# Nanobody substitutions against a bacterial NIPSNAP family protein

The nanobody covers a surface of this bacterial NIPSNAP family protein where strands and helices meet, mixing charged, polar and hydrophobic residues.

Target sequence: MKTSDFAPIYPVNGDVPADGTPEFMRKNKMVFDFRVYTFKPGGIPAYMAAAGEVAVPIRKRHGIKLAGWYYGDVGELNQVTHIWAYEDLKHLKEGKEAVAADPEWTGNYIPRVRGLLVAQNTYLMNTAEFGPVPE

Starting nanobody: EVQLVESGGGLVKPGGSLRLSCAASEFTLSFYIMAWFRQAPGKEREFVSKIFDEGFIDYADSVKGRFTISRDNAKNSLYLQMNSLRAEDTAVYYCARSKLPNSNSGYIWGQGTLVTVSS

Backbone model:
Amino acid sequence: MKTSDFAPIYPVNGDVPADGTPEFMRKNKMVFDFRVYTFKPGGIPAYMAAAGEVAVPIRKRHGIKLAGWYYGDVGELNQVTHIWAYEDLKHLKEGKEAVAADPEWTGNYIPRVRGLLVAQNTYLMNTAEFGPVPE
Amino acid sequence: EVQLVESGGGLVKPGGSLRLSCAASEFTLSFYIMAWFRQAPGKEREFVSKIFDEGFIDYADSVKGRFTISRDNAKNSLYLQMNSLRAEDTAVYYCARSKLPNSNSGYIWGQGTLVTVSS
């Protein structure tokens, strides 16, 4: 992954030479991948079963930390938001590549979730100094 | 410069098969939403299939069971296997990449490859 893939939207971490950057934005170089998924009606139970059984363990063994997981209860019922923390952009690139190459991802996870996802929006974000980070 | 180059279009009889390819350059294909669209003469461009960065796949109802989207991350290439082709599948087929990584943000388009299904 090239830094330019994200540069227009997400100014990243310690490679940004912003001397005027507020203190609450500069510490702790972890990078957060916010993923907002929209599913076909009724798709969330099958998606979450597959994700919990297969996708979450795969990500964890590659050092990718789950920072939050939420699914629709009122309002947008077909939506899941899940958030993953990486050490830095290098880890994000290498981690995503390792996950995509994992035989359980392509052979087990993806077949179980095929056709369920309609749309997604993702956001690459930094934490505020006062915000929690996963251990 | 970001480029998407489609190939594999041609003339085929109804019931036949074609495989379209899209070679991507200057970006990592697997970090974007990749899609195929098509445009028949006099019609608006319509969705055919997409594959998300994590490998989730969606198809238009009109092509489900006949078309298969795939990618080869090592070759940075996207494919569309089209089986059981029909006259209504005749169109210019476009490879597309989301403007932003992994987000609904509009698309950057290839130049297209013509598929003609005719007896």
């Amino acid at each position: 992954m090239k830094t330019s893939d994200f540069a227009p939207i997400y100014p990243v971490n310690g490679d940004v030479p912003a001397d005027g950057t507020p203190e609450f934005m500069r510490k702790n170089k972890m990078v957060f991948d916010f993923r907002v998924y929209t599913f076909k009606p009724g798709g969330i139970p099958a998606y979450m079963a597959a994700a919990g059984e297969v996708a979450v363990p795969i990500r964890k063994r590659h050092g990718i930390k789950l920072a939050g997981w939420y699914y629709g209860d009122v309002g947008e019922l077909n939506q899941v938001t899940h958030i993953w923390a990486y050490e830095d952009l290098k880890h994000l690139k290498e981690g995503k590549e390792a996950v995509a190459a994992d035989p359980e991802w392509t052979g087990n996870y993806i077949p179980r979730v095929r056709g369920l996802l309609v749309a997604q929006n993702t956001y690459l974000m930094n934490t505020a100094e006062f915000g929690p980070v996963p251990e | 410069e970001v480029q998407l180059v489609e190939s594999g279009g041609g003339l085929v009889k109804p019931g036949g098969s074609l495989r379209l390819s899209c070679a991507a350059s200057e970006f990592t294909l697997s970090f974007y939403i990749m899609a195929w669209f098509r445009q028949a003469p006099g019609k608006e461009r319509e969705f055919v299939s997409k594959i998300f960065d994590e490998g989730f796949i969606d198809y238009a109802d009109s092509v489900k069971g006949r078309f298969t989207i795939s990618r080869d991350n090592a070759k940075n290439s996207l494919y569309l296997q089209m089986n059981s082709l029909r006259a209504e599948d005749t169109a210019v087929y476009y490879c597309a990449r989301s403007k932003l990584p992994n987000s609904n943000s509009g698309y950057i388009w290839g130049q297209g490859t013509l598929v003609t299904v005719s007896s």

All structures and changes in binding here come from computation, and none is measured. Each variant is made from and compared with the working design, the best so far. Substitutions are always in the binder.

## T28Y

Binder T28, in CDR1, only grazes target M1 and D5. What does tyrosine do here?

Result: It is predicted to be harmless but is not kept. Y28 merely brushes target K93, and binder F31 loses target M1.

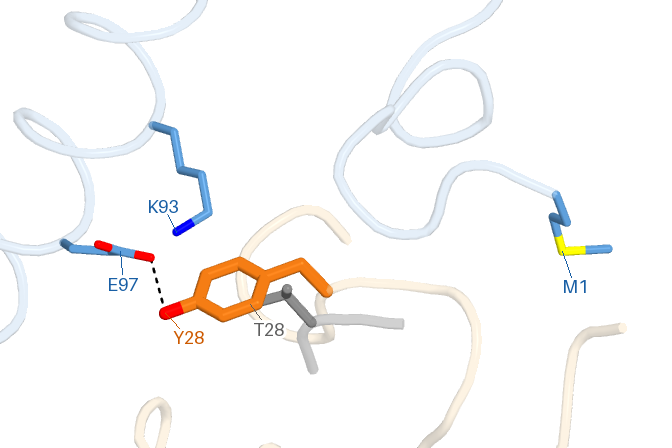
T28Y near target M1, K93 and E97, with the old side chain gray, the new one orange and target residues blue. Throughout, dashed lines are the polar contacts of just the one model drawn; some don't hold up in repeat predictions, and the text doesn't count them.

## E26W

CDR1's E26 forms a salt bridge with target K2. How does tryptophan compare?

Result: Predicted binding hardly changes, and E26 stays. W26 only skims target K2, S4 and D5, so the bridge seems dispensable.

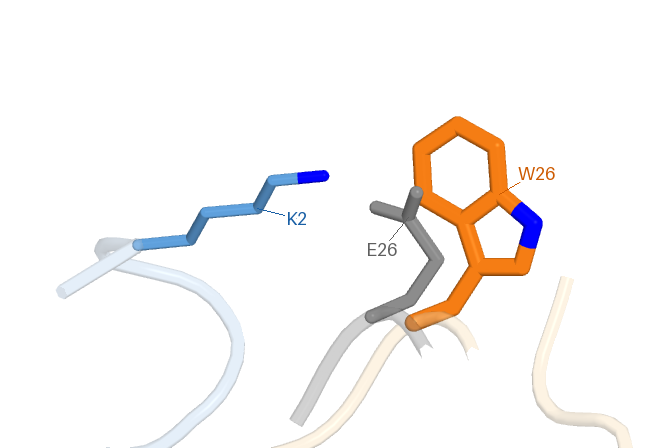
E26W beside target K2.

## T28A/D53N

Binder T28 grazes target M1 and D5, while CDR2's D53 salt-bridges target R35 and hydrogen-bonds to Q120. What follows from alanine and asparagine, respectively?

Result: The pair is predicted to be harmful and yields no reliable pose. The lost negative charge may matter, but neither substitution is isolated.

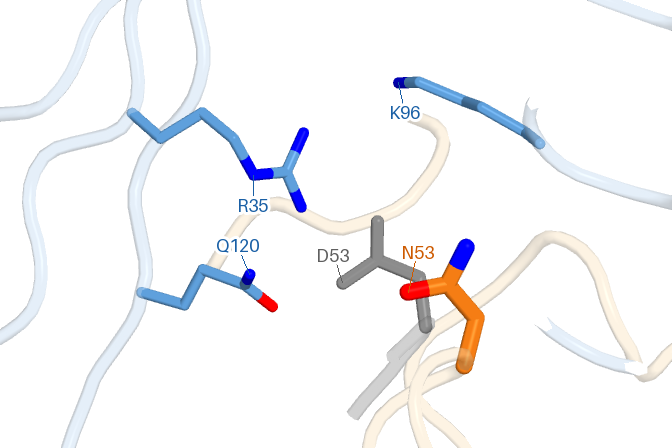
D53N with target R35, K96 and Q120.

## N104A

In CDR3, N104 rests against target A119 and shares a backbone hydrogen bond with target Q120. What if it shrinks to alanine?

Result: The modelled interface holds level, and N104 stays. A104 makes scant contact with Q120, suggesting that the asparagine is not essential.

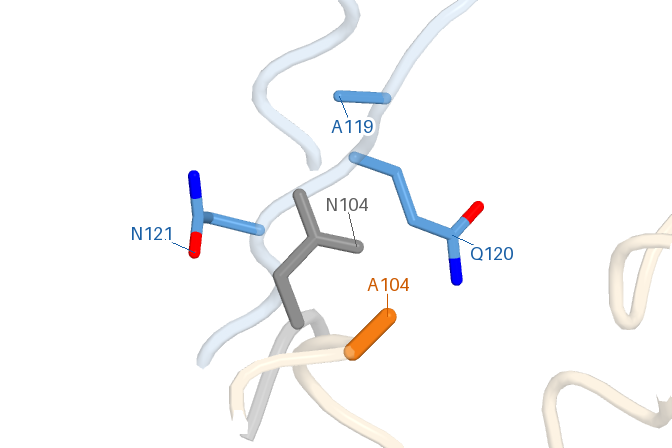
N104A beside target A119, Q120 and N121.

## N104Q

What if the same asparagine, against target A119 and Q120, lengthens to glutamine?

Result: This is predicted to be harmless and is not adopted. Q104 lies loosely along target A119 to N121, and binder N102 and S103 lose hydrogen bonding without evident cost.

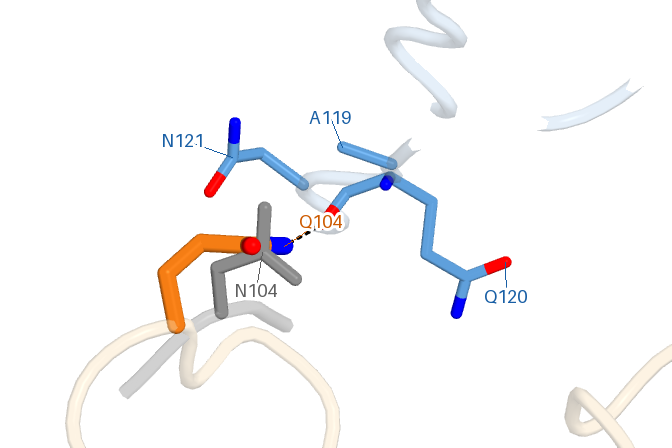
N104Q beside target A119, Q120 and N121.

## P101L

CDR3's P101 touches target F6, and its backbone hydrogen-bonds to target T122. How does leucine fare?

Result: The modelled interface improves, and P101L enters the working design. L101 meets target I9 and T122, and its backbone bonds to Q120. Binder N102 and S103 gain packing along that strand. Removing proline's rigid ring may let the loop settle.

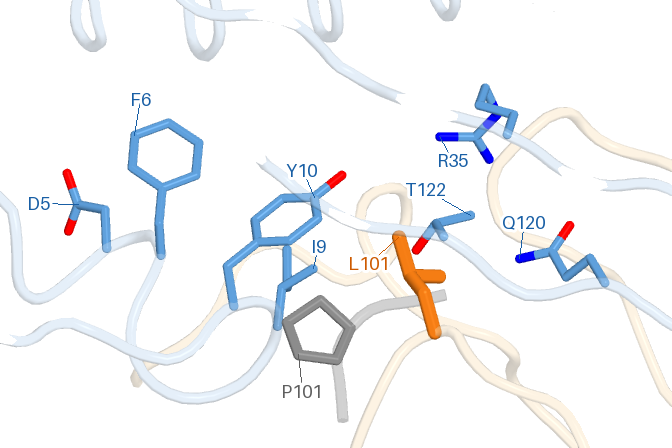
P101L among target F6, I9, Q120 and T122.

## F52L/E54Q

In CDR2, F52 lies against target L117 and Q120. Binder E54 salt-bridges target R35 and R59 and hydrogen-bonds to Y37 and W105. What do leucine and glutamine do together?

Result: The modelled interface deteriorates. In a shifted pose, L52 keeps only Q120, while Q54 bonds to R59 and W105 without salt bridges. Either loss could contribute.

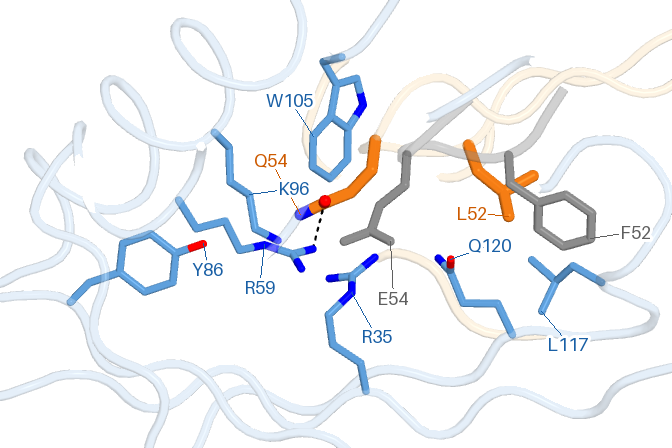
F52L/E54Q with target R35, R59, W105, L117 and Q120.

## D53N/R97S

Binder D53 now pairs with target R35 and K96 and bonds to Q120, while CDR3's R97 brushes target P8. What happens with asparagine and serine?

Result: They are predicted to be very harmful, and no dependable pose emerges. Both variants containing D53N fare poorly, which implicates its charge without isolating it.

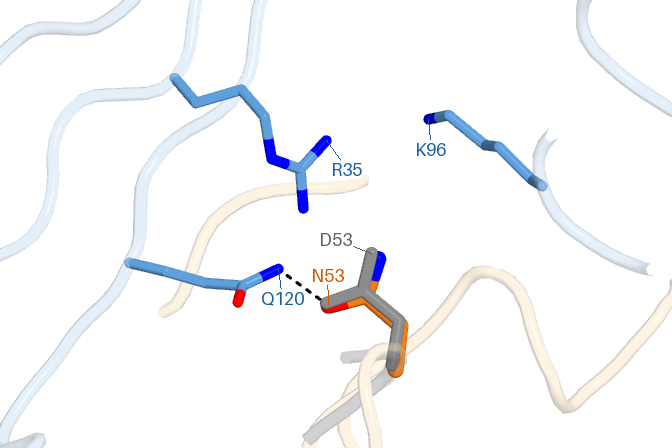
D53N facing target R35, K96 and Q120.

## Y32R/F56W

CDR1's Y32 contacts target P8 and I9, and CDR2's F56 nestles among target Y37, Y47, V113 and L117. How do arginine and tryptophan compare?

Result: The combination is predicted to be harmful. R32 trades its packing for a hydrogen bond to target D5's backbone, while W56 keeps its neighbors and adds target F39. Lost packing or extra bulk might be responsible.

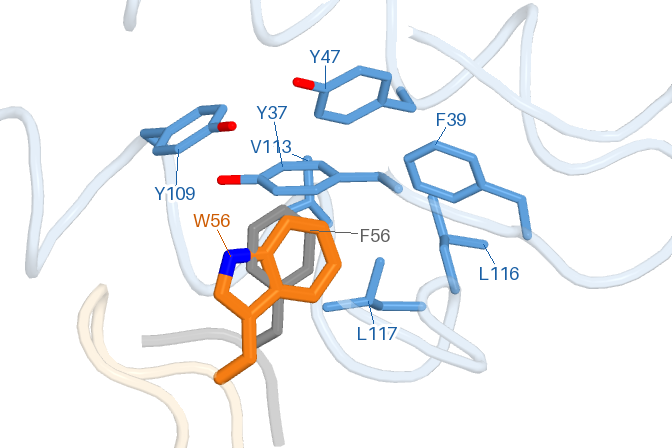
F56W among target Y37, F39, Y47, V113 and L117.

## F52L

Binder F52 rests on target L117 and Q120. What does leucine do alone?

Result: The modelled interface deteriorates sharply, with no trustworthy pose. Branched leucine may fit poorly, though the contacts do not explain why it does less damage alongside E54Q.

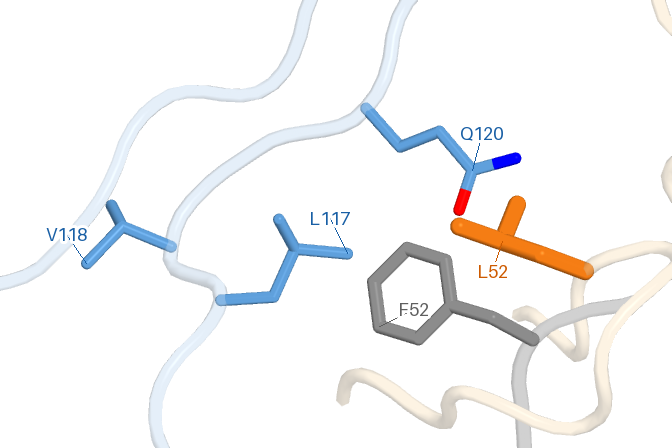
F52L beside target L117, V118 and Q120.

## L101R

Binder L101 sits against target I9 and T122. What does a positive charge do here?

Result: Arginine is predicted to be harmless, despite approaching the like charge of target R35, and leucine stays. This tolerance suggests that the earlier gain owes more to losing proline than to hydrophobic packing.

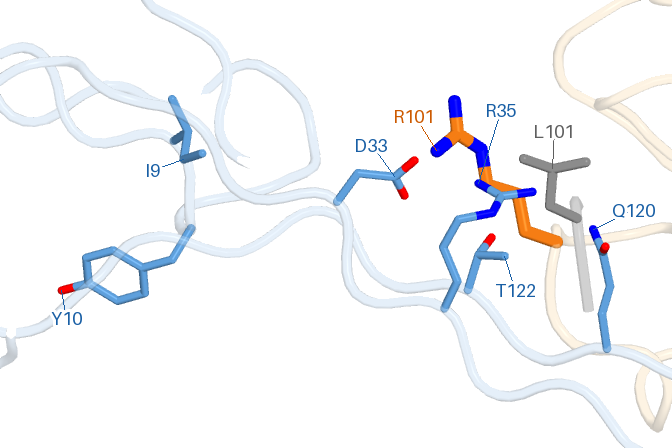
L101R with target I9, D33, R35 and T122.

## G55K

CDR2's G55 lightly touches target I110. How does lysine fare?

Result: It is predicted to be very harmful, leaving the pose uncertain. A long side chain may collide with the target helix, or the loop may need glycine's backbone freedom.

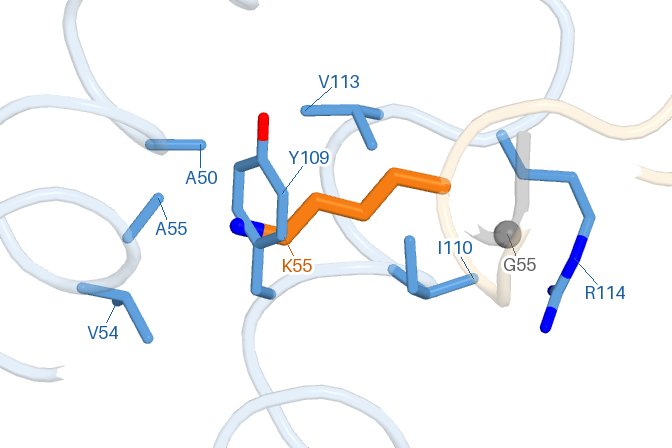
G55K laid onto the earlier design's pose, near target Y109, I110 and V113.

## L100F

CDR3's L100 just reaches target P8 and I9. What does phenylalanine change?

Result: L100F is predicted to be helpful and joins P101L in the working design. The ring settles on P8, plausibly because aromatic faces suit proline. Binder T28 and F31 also gain contact with target D5.

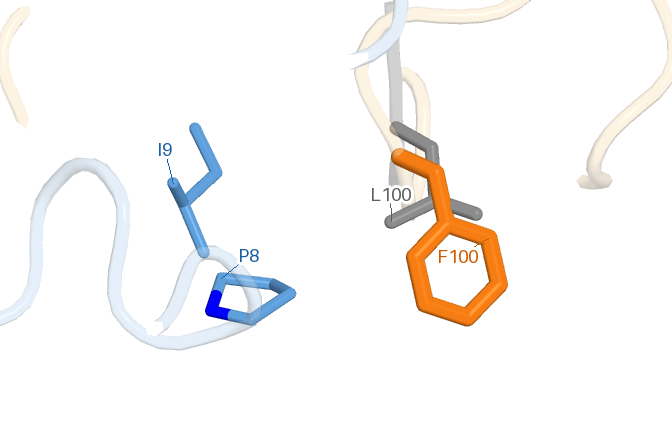
L100F beside target P8 and I9.

## Y32W/F52M

Binder Y32 now leans on target D5, and binder F52 on target L117, A119 and Q120. What follows from tryptophan and methionine?

Result: The modelled interface deteriorates greatly. W32 hydrogen-bonds to D5 and M52 keeps the same partners, while binder F31 and I33 lose some packing. These changes do not readily explain so large a drop.

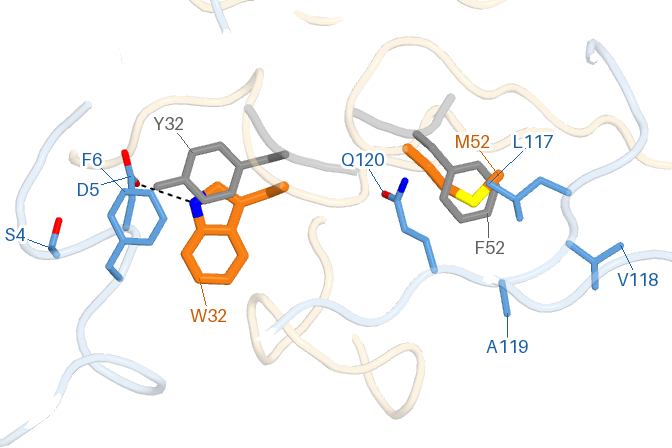
Y32W/F52M with target D5, L117, A119 and Q120.

## F56V

Binder F56 contacts target Y37, Y47, V113 and L117. What if it becomes valine?

Result: The substitution is predicted to be harmful. V56 retains V113 and L117 but reaches neither tyrosine, probably leaving this hydrophobic pocket underfilled.

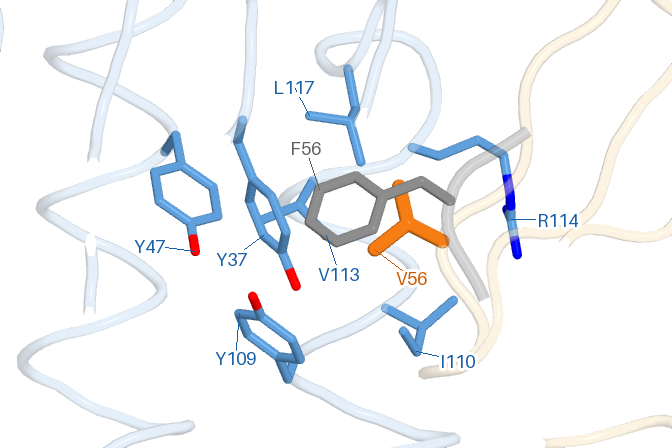
F56V among target Y37, Y47, V113 and L117.

## T28Y/F52N

Binder T28 now hydrogen-bonds to target D5, while binder F52 covers target L117, A119 and Q120. How do tyrosine and asparagine fare together?

Result: The modelled interface improves, and both enter the working design. The pose shifts: Y28 lies against target K93, N52 hydrogen-bonds to target Q120, and binder S30 engages target E97, although binder E54 loses its bridge to target R35. T28Y alone is neutral in the starting design, so the gain may come from N52's polar contact or from the combination.

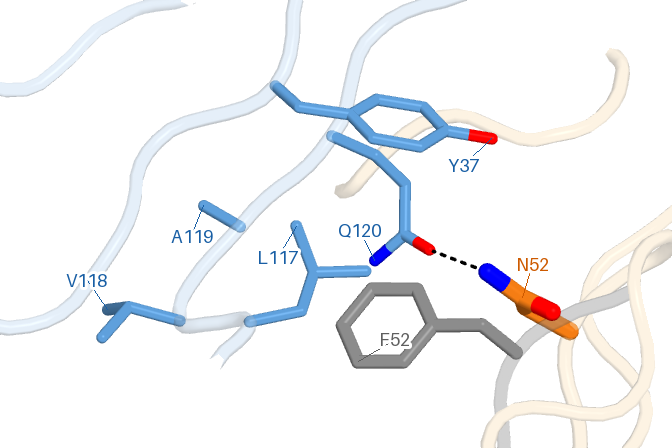
F52N near target L117, A119 and Q120.

## S103N

CDR3's S103 touches target N121 and hydrogen-bonds to target T122's backbone. What does asparagine do?

Result: It is predicted to be harmful. N103 keeps both contacts, but the pose moves and binder N102 loses its hydrogen bonds to T122. The larger side chain may pull its neighbor out of line.

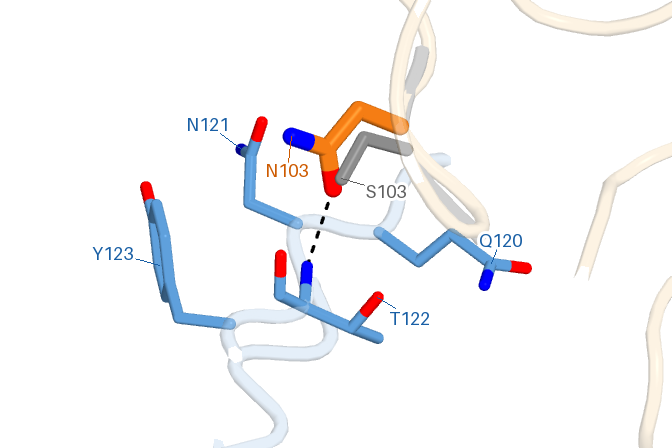
S103N alongside target Q120, N121, T122 and Y123.

## E54M

Binder E54 contacts target R35, Y37 and W105 and salt-bridges target R59. How does methionine compare?

Result: The modelled interface deteriorates. M54 rests against target K96, V99 and W105 but loses the R59 bridge and a hydrogen bond to Y37. Hydrophobic contact apparently cannot replace a carboxylate here.

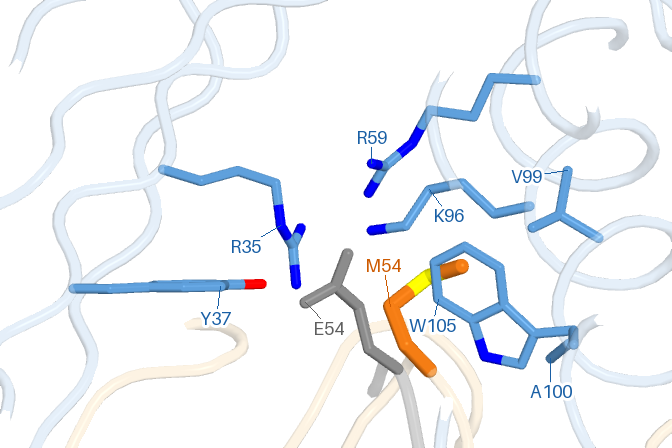
E54M among target R35, Y37, R59, K96 and W105.

## What the predictions favor

The best design carries T28Y/F52N/L100F/P101L. It is predicted to bind far better than the start, and its interface is modelled with confidence.

Final sequence: EVQLVESGGGLVKPGGSLRLSCAASEFYLSFYIMAWFRQAPGKEREFVSKINDEGFIDYADSVKGRFTISRDNAKNSLYLQMNSLRAEDTAVYYCARSKFLNSNSGYIWGQGTLVTVSS

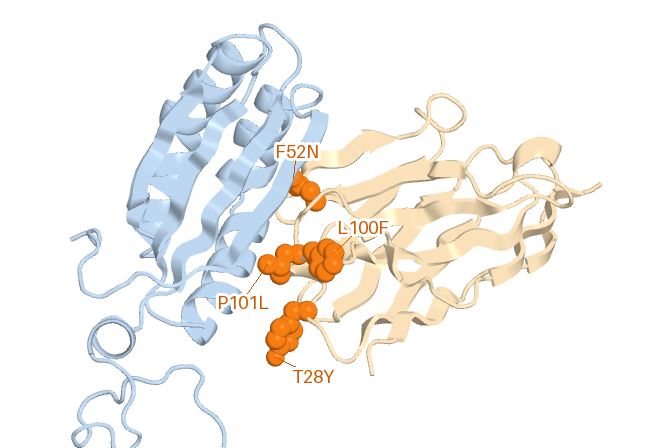
The final complex, with the target pale blue, the binder pale orange and side chains that differ from the start as orange spheres.

In CDR2, the predictions favor acidic residues at 53 and 54, facing target R35, R59 and K96, with glycine at 55. Phenylalanine suits 56, where it finally lies against target Y109, I110, V113 and L117. Asparagine at 52 is favored together with tyrosine at 28, which joins binder S30 and F31 on the target helix spanning L92 to E97.

In CDR3, they favor an aromatic ring at 100, leucine or arginine over proline at 101, and a small serine at 103, with N102 hydrogen-bonded to target T122. Binder positions 26 and 104 appear tolerant.

They argue against neutralizing the CDR2 acids, lysine at 55, valine at 56, leucine at 52 and asparagine at 103. Replacing Y32 and introducing M52 or W56 also look unfavorable, although these occur only in paired substitutions.